Mutating a minibinder against a Ferroglobus response regulator receiver protein

Target sequence: MGLKVLVVEDDPVVREILKTILKDHFVIEADNGEEAVKLYKYHKPDVVLMDIVLPDKDRIQATEEILKEDENAVIIGITAFAAAKKEAMLKAGAKEVIEKPLNRTKILEAIERYAKAK

Starting binder: MRKFSKNFVKILREALKNPKVKSFEEFFEFLKENGGDEEEVLVIESMANVIKEDYEDEKEAFKEFLKYVKELLKEN

Computed backbone of the complex, before any changes:
């Protein structure tokens, strides 16, 4: 099943890893939160993968803005570190936050849990 | 294009040349023991995980992983 997945990631190595994992999906790419909000509105993706980087304000604001526009948005966070950033993203409305290091199972099973509810 | 730190690039090159590094475990132990930045190690580890999932033979997966690391270093 091919979903539209918006990947918000400014690290090109991590972005390539995610694109490899998502090879059977349609990937839309943003490298910051402002771009992510615009691309969400235009493409109406089925899932957003939001990589939380420092400073994390940009990603949290984008999550809040997307959910304000679409309360049913499926946003899955990704983080390198730590309960505090995970908590902030969950409070902003992310369905789940995945911790690095990544693998196919972590990413694809999270997408399956939330996008298949349609 | 992501640029790994100059120190991390040096550590990756040293790992590739080390004859005692023959497995994923030895590779990542080498990175951590030689002062590899934690976030940069996690990026390389994520890459290793994806490659390992494509292969039944971990030795073949490791050979492929090393090829990819070499390609990353050409761009840095």
């Amino acid at each position: 099943m091919g979903l539209k997945v918006l990947v918000v990631e400014d690290d090109p190595v991590v972005r390539e890893i995610l694109k490899t994992i998502l090879k059977d999906h349609f990937v839309i790419e943003a490298d910051n939160g402002e771009e992510a909000v615009k691309l969400y509105k235009y493409h109406k993706p089925d899932v957003v993968l939001m990589d939380i980087v420092l400073p994390d304000k940009d990603r949290i604001q984008a999550t809040e803005e997307i959910l304000k526009e679409d309360e049913n948005a499926v946003i899955i966070g990704i983080t390198a570190f730590a309960a505090a950033k995970k908590e902030a993203m969950l409070k902003a409305g992310a369905k789940e936050v995945i911790e690095k290091p990544l693998n196919r199972t972590k990413i694809l099973e999270a997408i399956e849990r939330y996008a298949k509810a349609k | 294009m992501r640029k790994f730190s100059k120190n991390f690039v040096k550590i990756l090159r040293e790992a590739l040349k080390n004859p005692k590094v023959k497995s994923f475990e030895e590779f990542f132990e080498f990175l951590k023991e030689n002062g590899g930045d934690e976030e940069e190690v996690l990026v390389i580890e994520s890459m290793a995980n994806v490659i390992k999932e494509d292969y039944e033979d971990e030795k073949e997966a490791f050979k492929e992983f090393l090829k990819y690391v070499k390609e990353l270093l050409k761009e840095n």

All structures and binding effects described here were computed, and none was measured.

1. L42A + E53I made predicted binding far weaker. In the starting binder, L42 on helix 3 lay against target A80, F81, K100 and P101, while E53 formed a salt bridge with target R104 and hydrogen-bonded to its backbone. The variant had no reliable pose. Alanine gives up hydrophobic bulk and isoleucine gives up charge, so either could have been responsible.

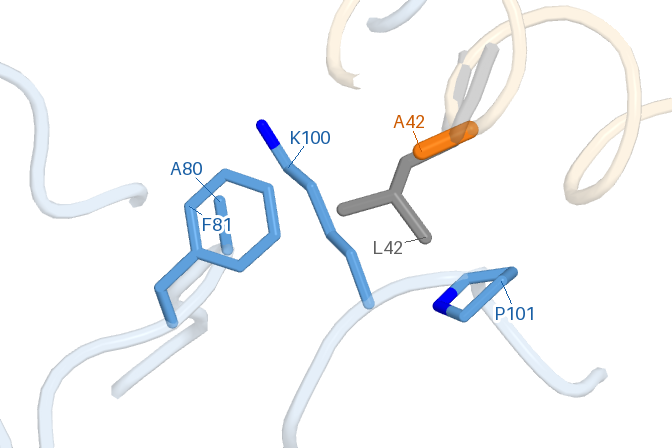
L42A near target A80, F81, K100 and P101, with the old side chain gray, the new one orange and target residues blue. These views use one predicted model apiece and draw its polar contacts as dashes; the description keeps to bonds found in a majority of the models.

2. E60I left predicted affinity essentially unchanged. Neither side chain at this helix 4 position made steady contact with the target, which probably explains the indifference. The starting design remained the incumbent.

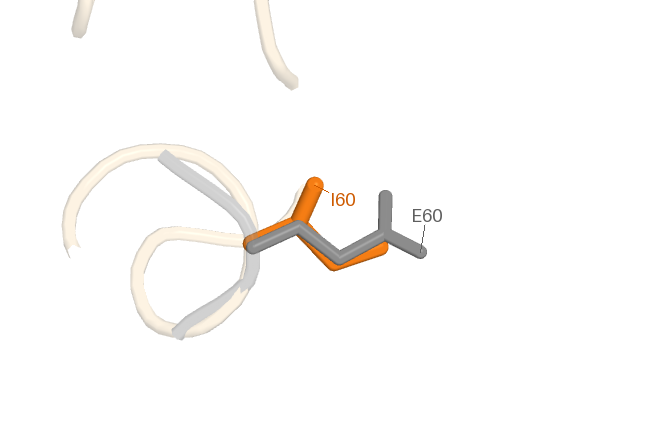
E60I, with no target residue near enough to draw.

3. R2N + L42Y + L72W was strongly disfavored by the calculation. Binder loop residue R2 had paired with target D11 and touched P12 and V13, while L72 on helix 4 had grazed V13. No trustworthy pose emerged. A lost charge, or crowding by either new aromatic ring, could have been the cause.

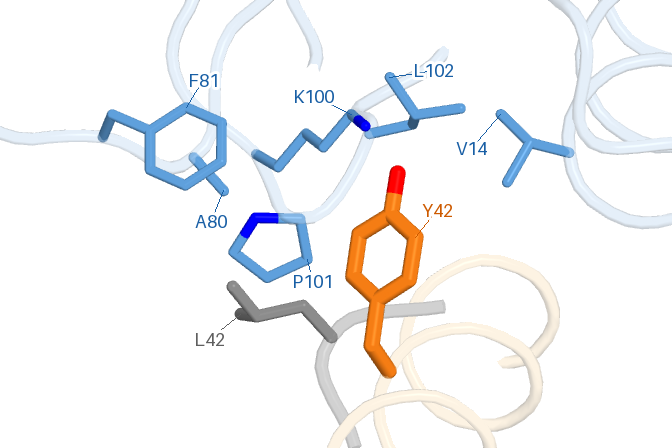
L42Y among target V14, A80, F81, K100, P101 and L102.

4. E39A + E53D + D54S lowered predicted affinity. On helix 3, A39 lost the contact with target A80, S54 lost a salt bridge to target R104, and D53 hardly reached that arginine. The backbone hydrogen bond between binder V50 and R104 went too. Aspartate keeps glutamate's charge but is one carbon shorter, so reach may matter here as well as charge.

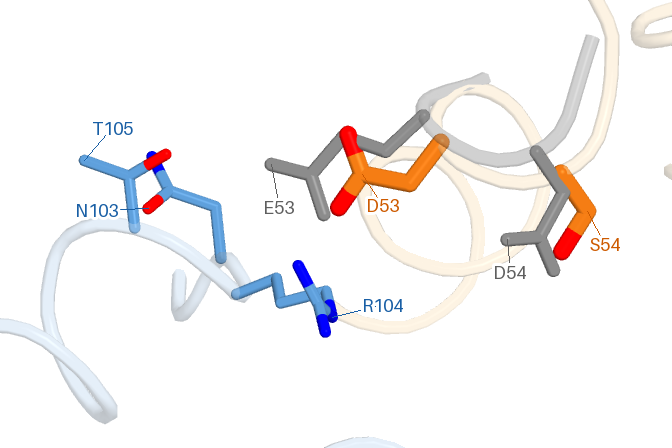
E53D + D54S beside target N103, R104 and T105.

5. M1Q + Y68E was superior by the score and became the incumbent. At the binder's N-terminus, M1 had only brushed target P12, whereas Q1 made a backbone hydrogen bond to target D10. Position 68, on helix 4, had no steady target contact before or after. The new bond may have helped, but the two mutations were never separated.

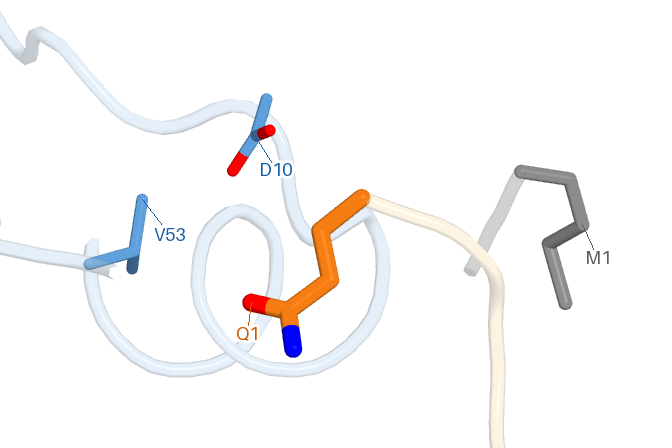
M1Q near target D10 and V53, with the old binder superimposed on the new pose.

6. With L42F + E45R, predicted binding was much weaker. Binder F42 still met target A80, K100 and P101, and R45, like E45, rested on P101, so the contacts did not explain the drop. The ring may have fitted poorly, or the new positive charge may have been unwelcome near target K100.

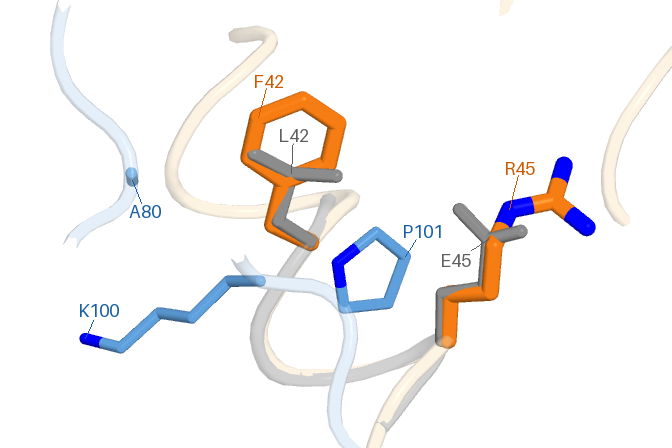
L42F + E45R facing target A80, K100 and P101.

7. S46Y + E53P was far inferior by the score. Binder S46, midway along helix 3, had sat against target L102 and hydrogen-bonded to its backbone, and E53 had engaged target N103 and R104. The variant could not be placed with confidence. Tyrosine is much larger than serine, while proline both removes the charge and tends to break helices.

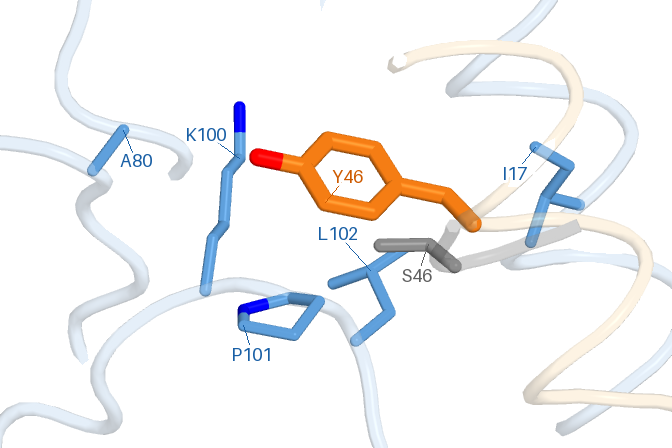
S46Y among target I17, A80, K100, P101 and L102.

8. K3L on its own raised predicted affinity. The lysine, in the binder's N-terminal loop, had made no lasting target contact, but leucine settled against target P12 and V13. Covering those nonpolar residues with a nonpolar side chain was the likely benefit, and L3 was carried forward.

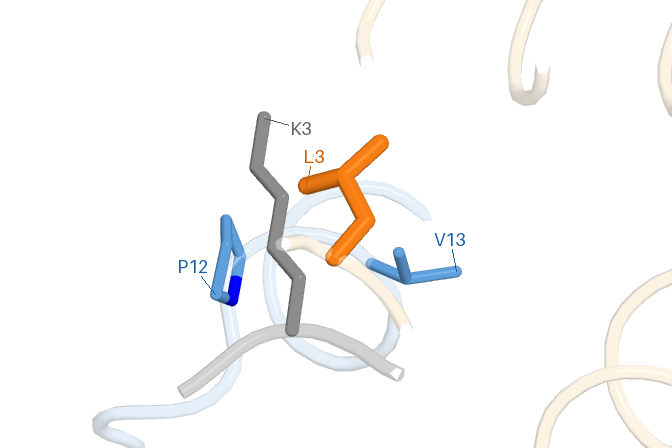
K3L beside target P12 and V13.

9. The calculation favored E38K + V43T + N76Q, and all three mutations entered the incumbent. Binder position 38 on helix 3 and the C-terminal position 76 had no steady target contact in either design. T43 touched target V13 and V14 just as valine had. Threonine preserves valine's branched shape while adding a hydroxyl, but the contacts revealed no source for the gain.

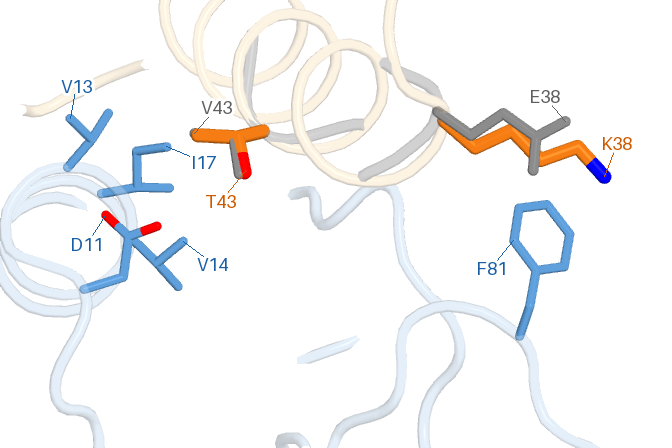
V43T + E38K with target D11, V13, V14, I17 and F81.

10. L3F + E39W + E53Y sharply reduced predicted affinity. Binder F3 kept the leucine's partners, W39 touched target F81 as well as A80, and S46 picked up target P101. However, Y53 merely leaned on target R104, without the salt bridge or hydrogen bond. Binder L42 also lost target K100, N49 stopped packing against N103, and V50 lost its backbone bond to R104. Added packing apparently could not offset these losses.

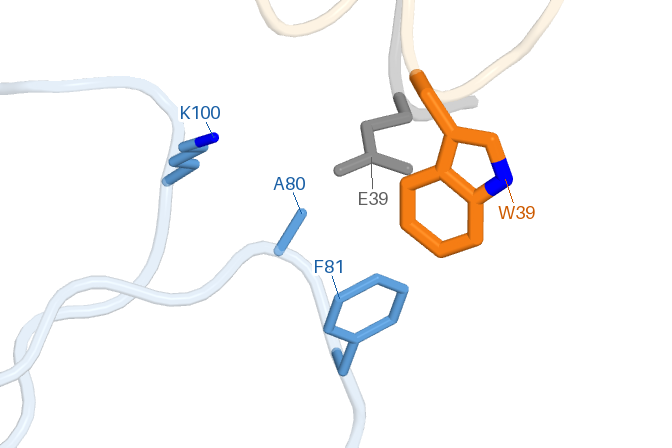
E39W near target A80, F81 and K100.

11. E39W + T43L + S46M was heavily disfavored by the calculation. In the incumbent, these helix 3 residues met target A80, then V13 and V14, then I17 and L102, respectively. No dependable pose remained. All three side chains grew, which may have held the helix off the target, and methionine also lacks serine's hydroxyl.

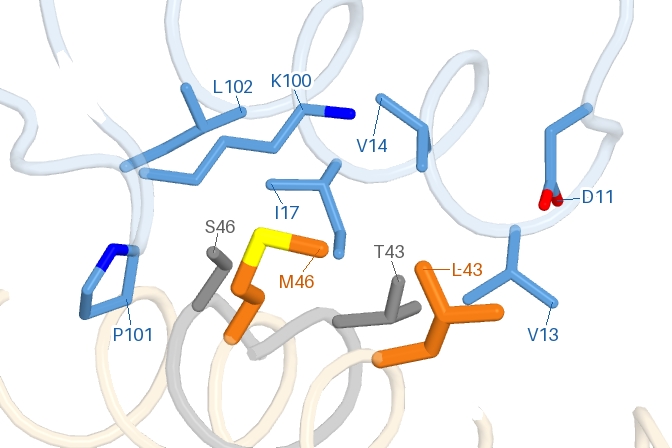
S46M + T43L facing target D11, V13, V14, I17, K100, P101 and L102.

12. Predicted binding was far weaker for T43L + M47H, again without a credible pose. Binder T43 had covered target V13 and V14, and M47, one helical turn along, had rested on target I17. Leucine may have been too large where valine and threonine fitted, or polar histidine may have suited the isoleucine poorly.

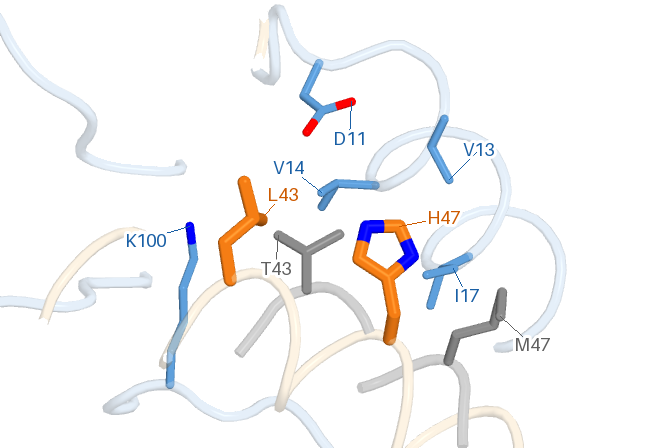
T43L + M47H with target D11, V13, V14, I17 and K100.

13. M47F alone was inferior by the score. Phenylalanine still reached target I17, but binder L72 lost its contact with target V13. A rigid ring in place of flexible methionine may have shifted the surrounding packing, suggesting that hydrophobicity alone was not enough.

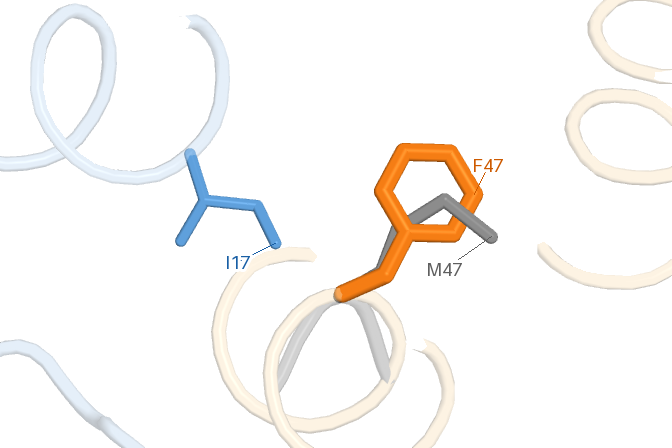
M47F beside target I17.

14. E45Q made no appreciable difference to predicted binding and was not kept. The binder's glutamine lay on target P101 as glutamate had. The negative charge therefore seemed dispensable, as might be expected for a contact with a proline ring.

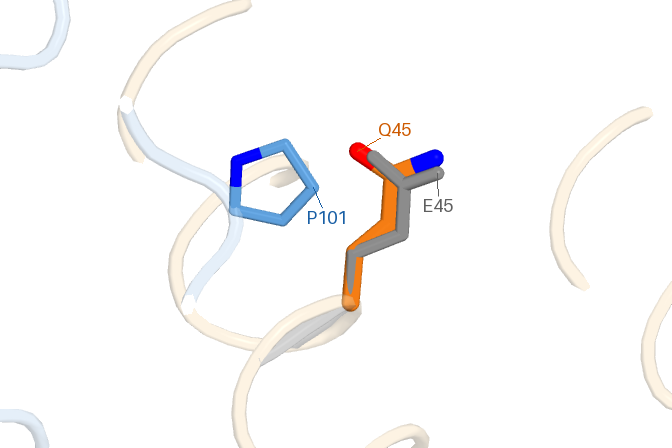
E45Q beside target P101.

15. S46V by itself gave much lower predicted affinity. Binder S46 had fitted against target I17 and L102 while hydrogen-bonding to the L102 backbone, and with valine no convincing pose was found. Valine is only modestly larger, but it is branched and has no hydroxyl. This site apparently needed serine's small size, its hydrogen bond, or both.

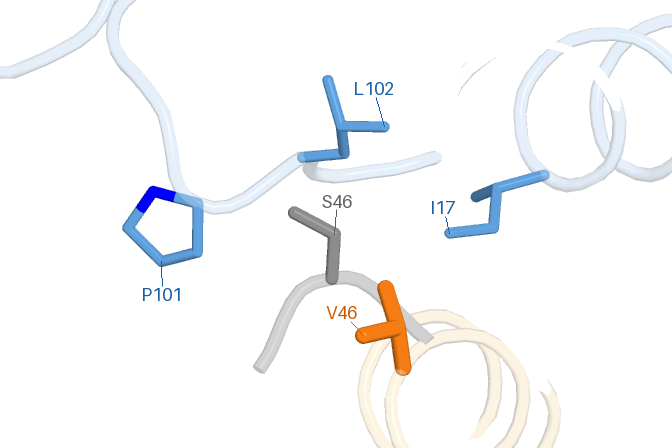
S46V among target I17, P101 and L102.

16. The calculation disfavored E39A + M47F. Binder A39 gave up the contact with target A80, while F47 stayed on target I17. Since M47F alone had produced a similar setback, the result offered little evidence that the contact at position 39 mattered much.

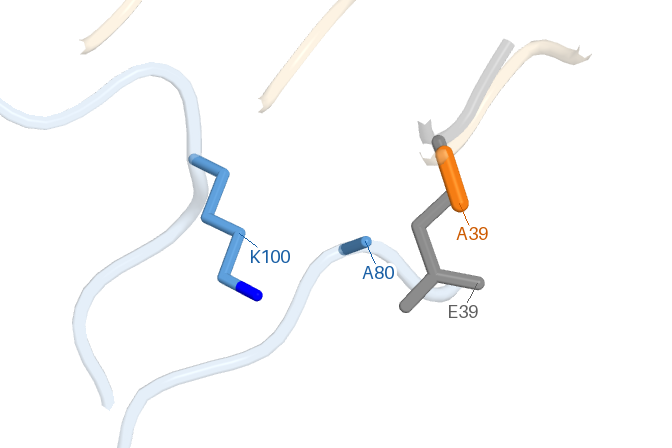
E39A near target A80 and K100.

17. E45Q + M47L was about level with the incumbent by the score, and was not adopted. Binder Q45 kept target P101, and L47 kept target I17. With E45Q already neutral alone, leucine appeared to be a fair substitute for methionine, pointing to a preference for aliphatic chains over rings at position 47.

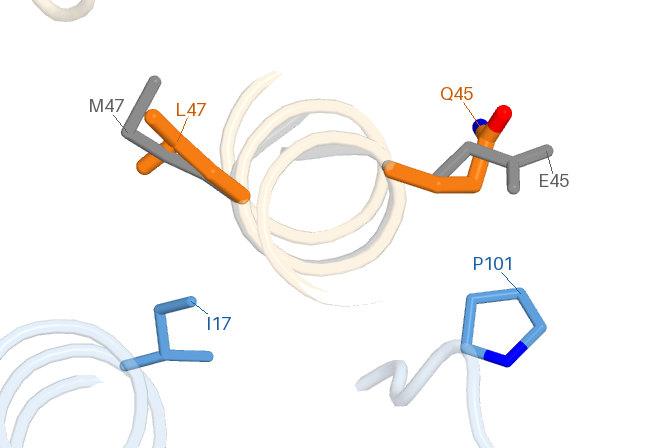
E45Q + M47L with target I17 and P101.

18. K38L + S46H + L72M greatly weakened predicted binding, leaving no reliable pose. Binder K38 had lacked a steady partner, L72 had touched target V13, and S46 had bonded to the target L102 backbone. Histidine can form hydrogen bonds but is far bulkier than serine. Given the S46V result, it was the likeliest cause, though it was not tested alone.

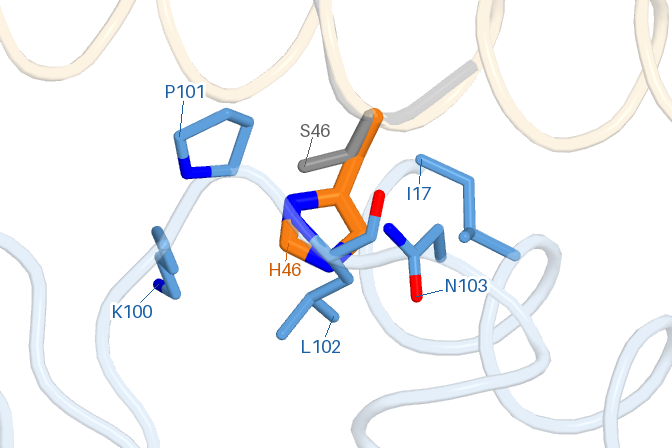
S46H near target I17, K100, P101, L102 and N103, with the variant superimposed on the earlier design's pose.

The best design overall was variant 9, carrying M1Q + K3L + E38K + V43T + Y68E + N76Q. It was far superior to the start by the score, and its interface was predicted with confidence.

Final binder: QRLFSKNFVKILREALKNPKVKSFEEFFEFLKENGGDKEEVLTIESMANVIKEDYEDEKEAFKEFLKEVKELLKEQ

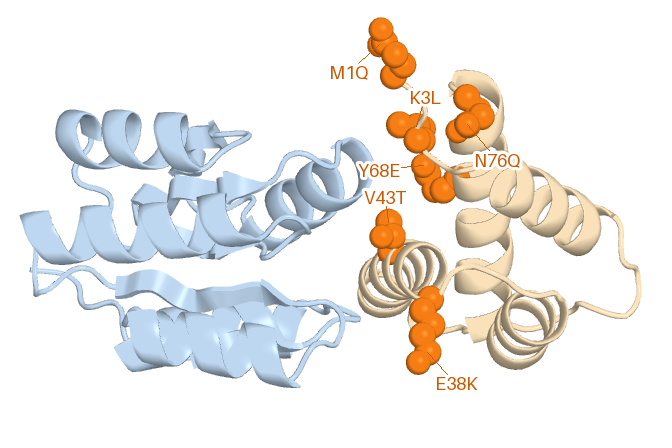
The final complex, with the target pale blue, the binder pale orange and side chains that differ from the start as orange spheres.

The predictions favored a binder whose helix 3 spanned two kinds of target surface. The nonpolar patch of P12, V13, V14, I17 and I21 took binder L3, F4, T43, M47, V50 and, from helix 4, L72. Here the calculation preferred leucine at 3, accepted a small branched residue at 43, and allowed methionine or leucine at 47.

The target stretch from K100 to R104 called for close fit and polar partners. Binder L42 covered A80, K100 and P101, with glutamate or glutamine at 45 also on P101. S46 and N49 hydrogen-bonded to the L102 backbone, and the acidic E53 and D54 paired with R104.

The clearest things to avoid were replacing S46 and putting phenylalanine at 47. Every variant that changed L42 or E53, or placed leucine at 43, was also disfavored, although always alongside other mutations. Extra bulk on the contact face of helix 3 never improved predicted binding.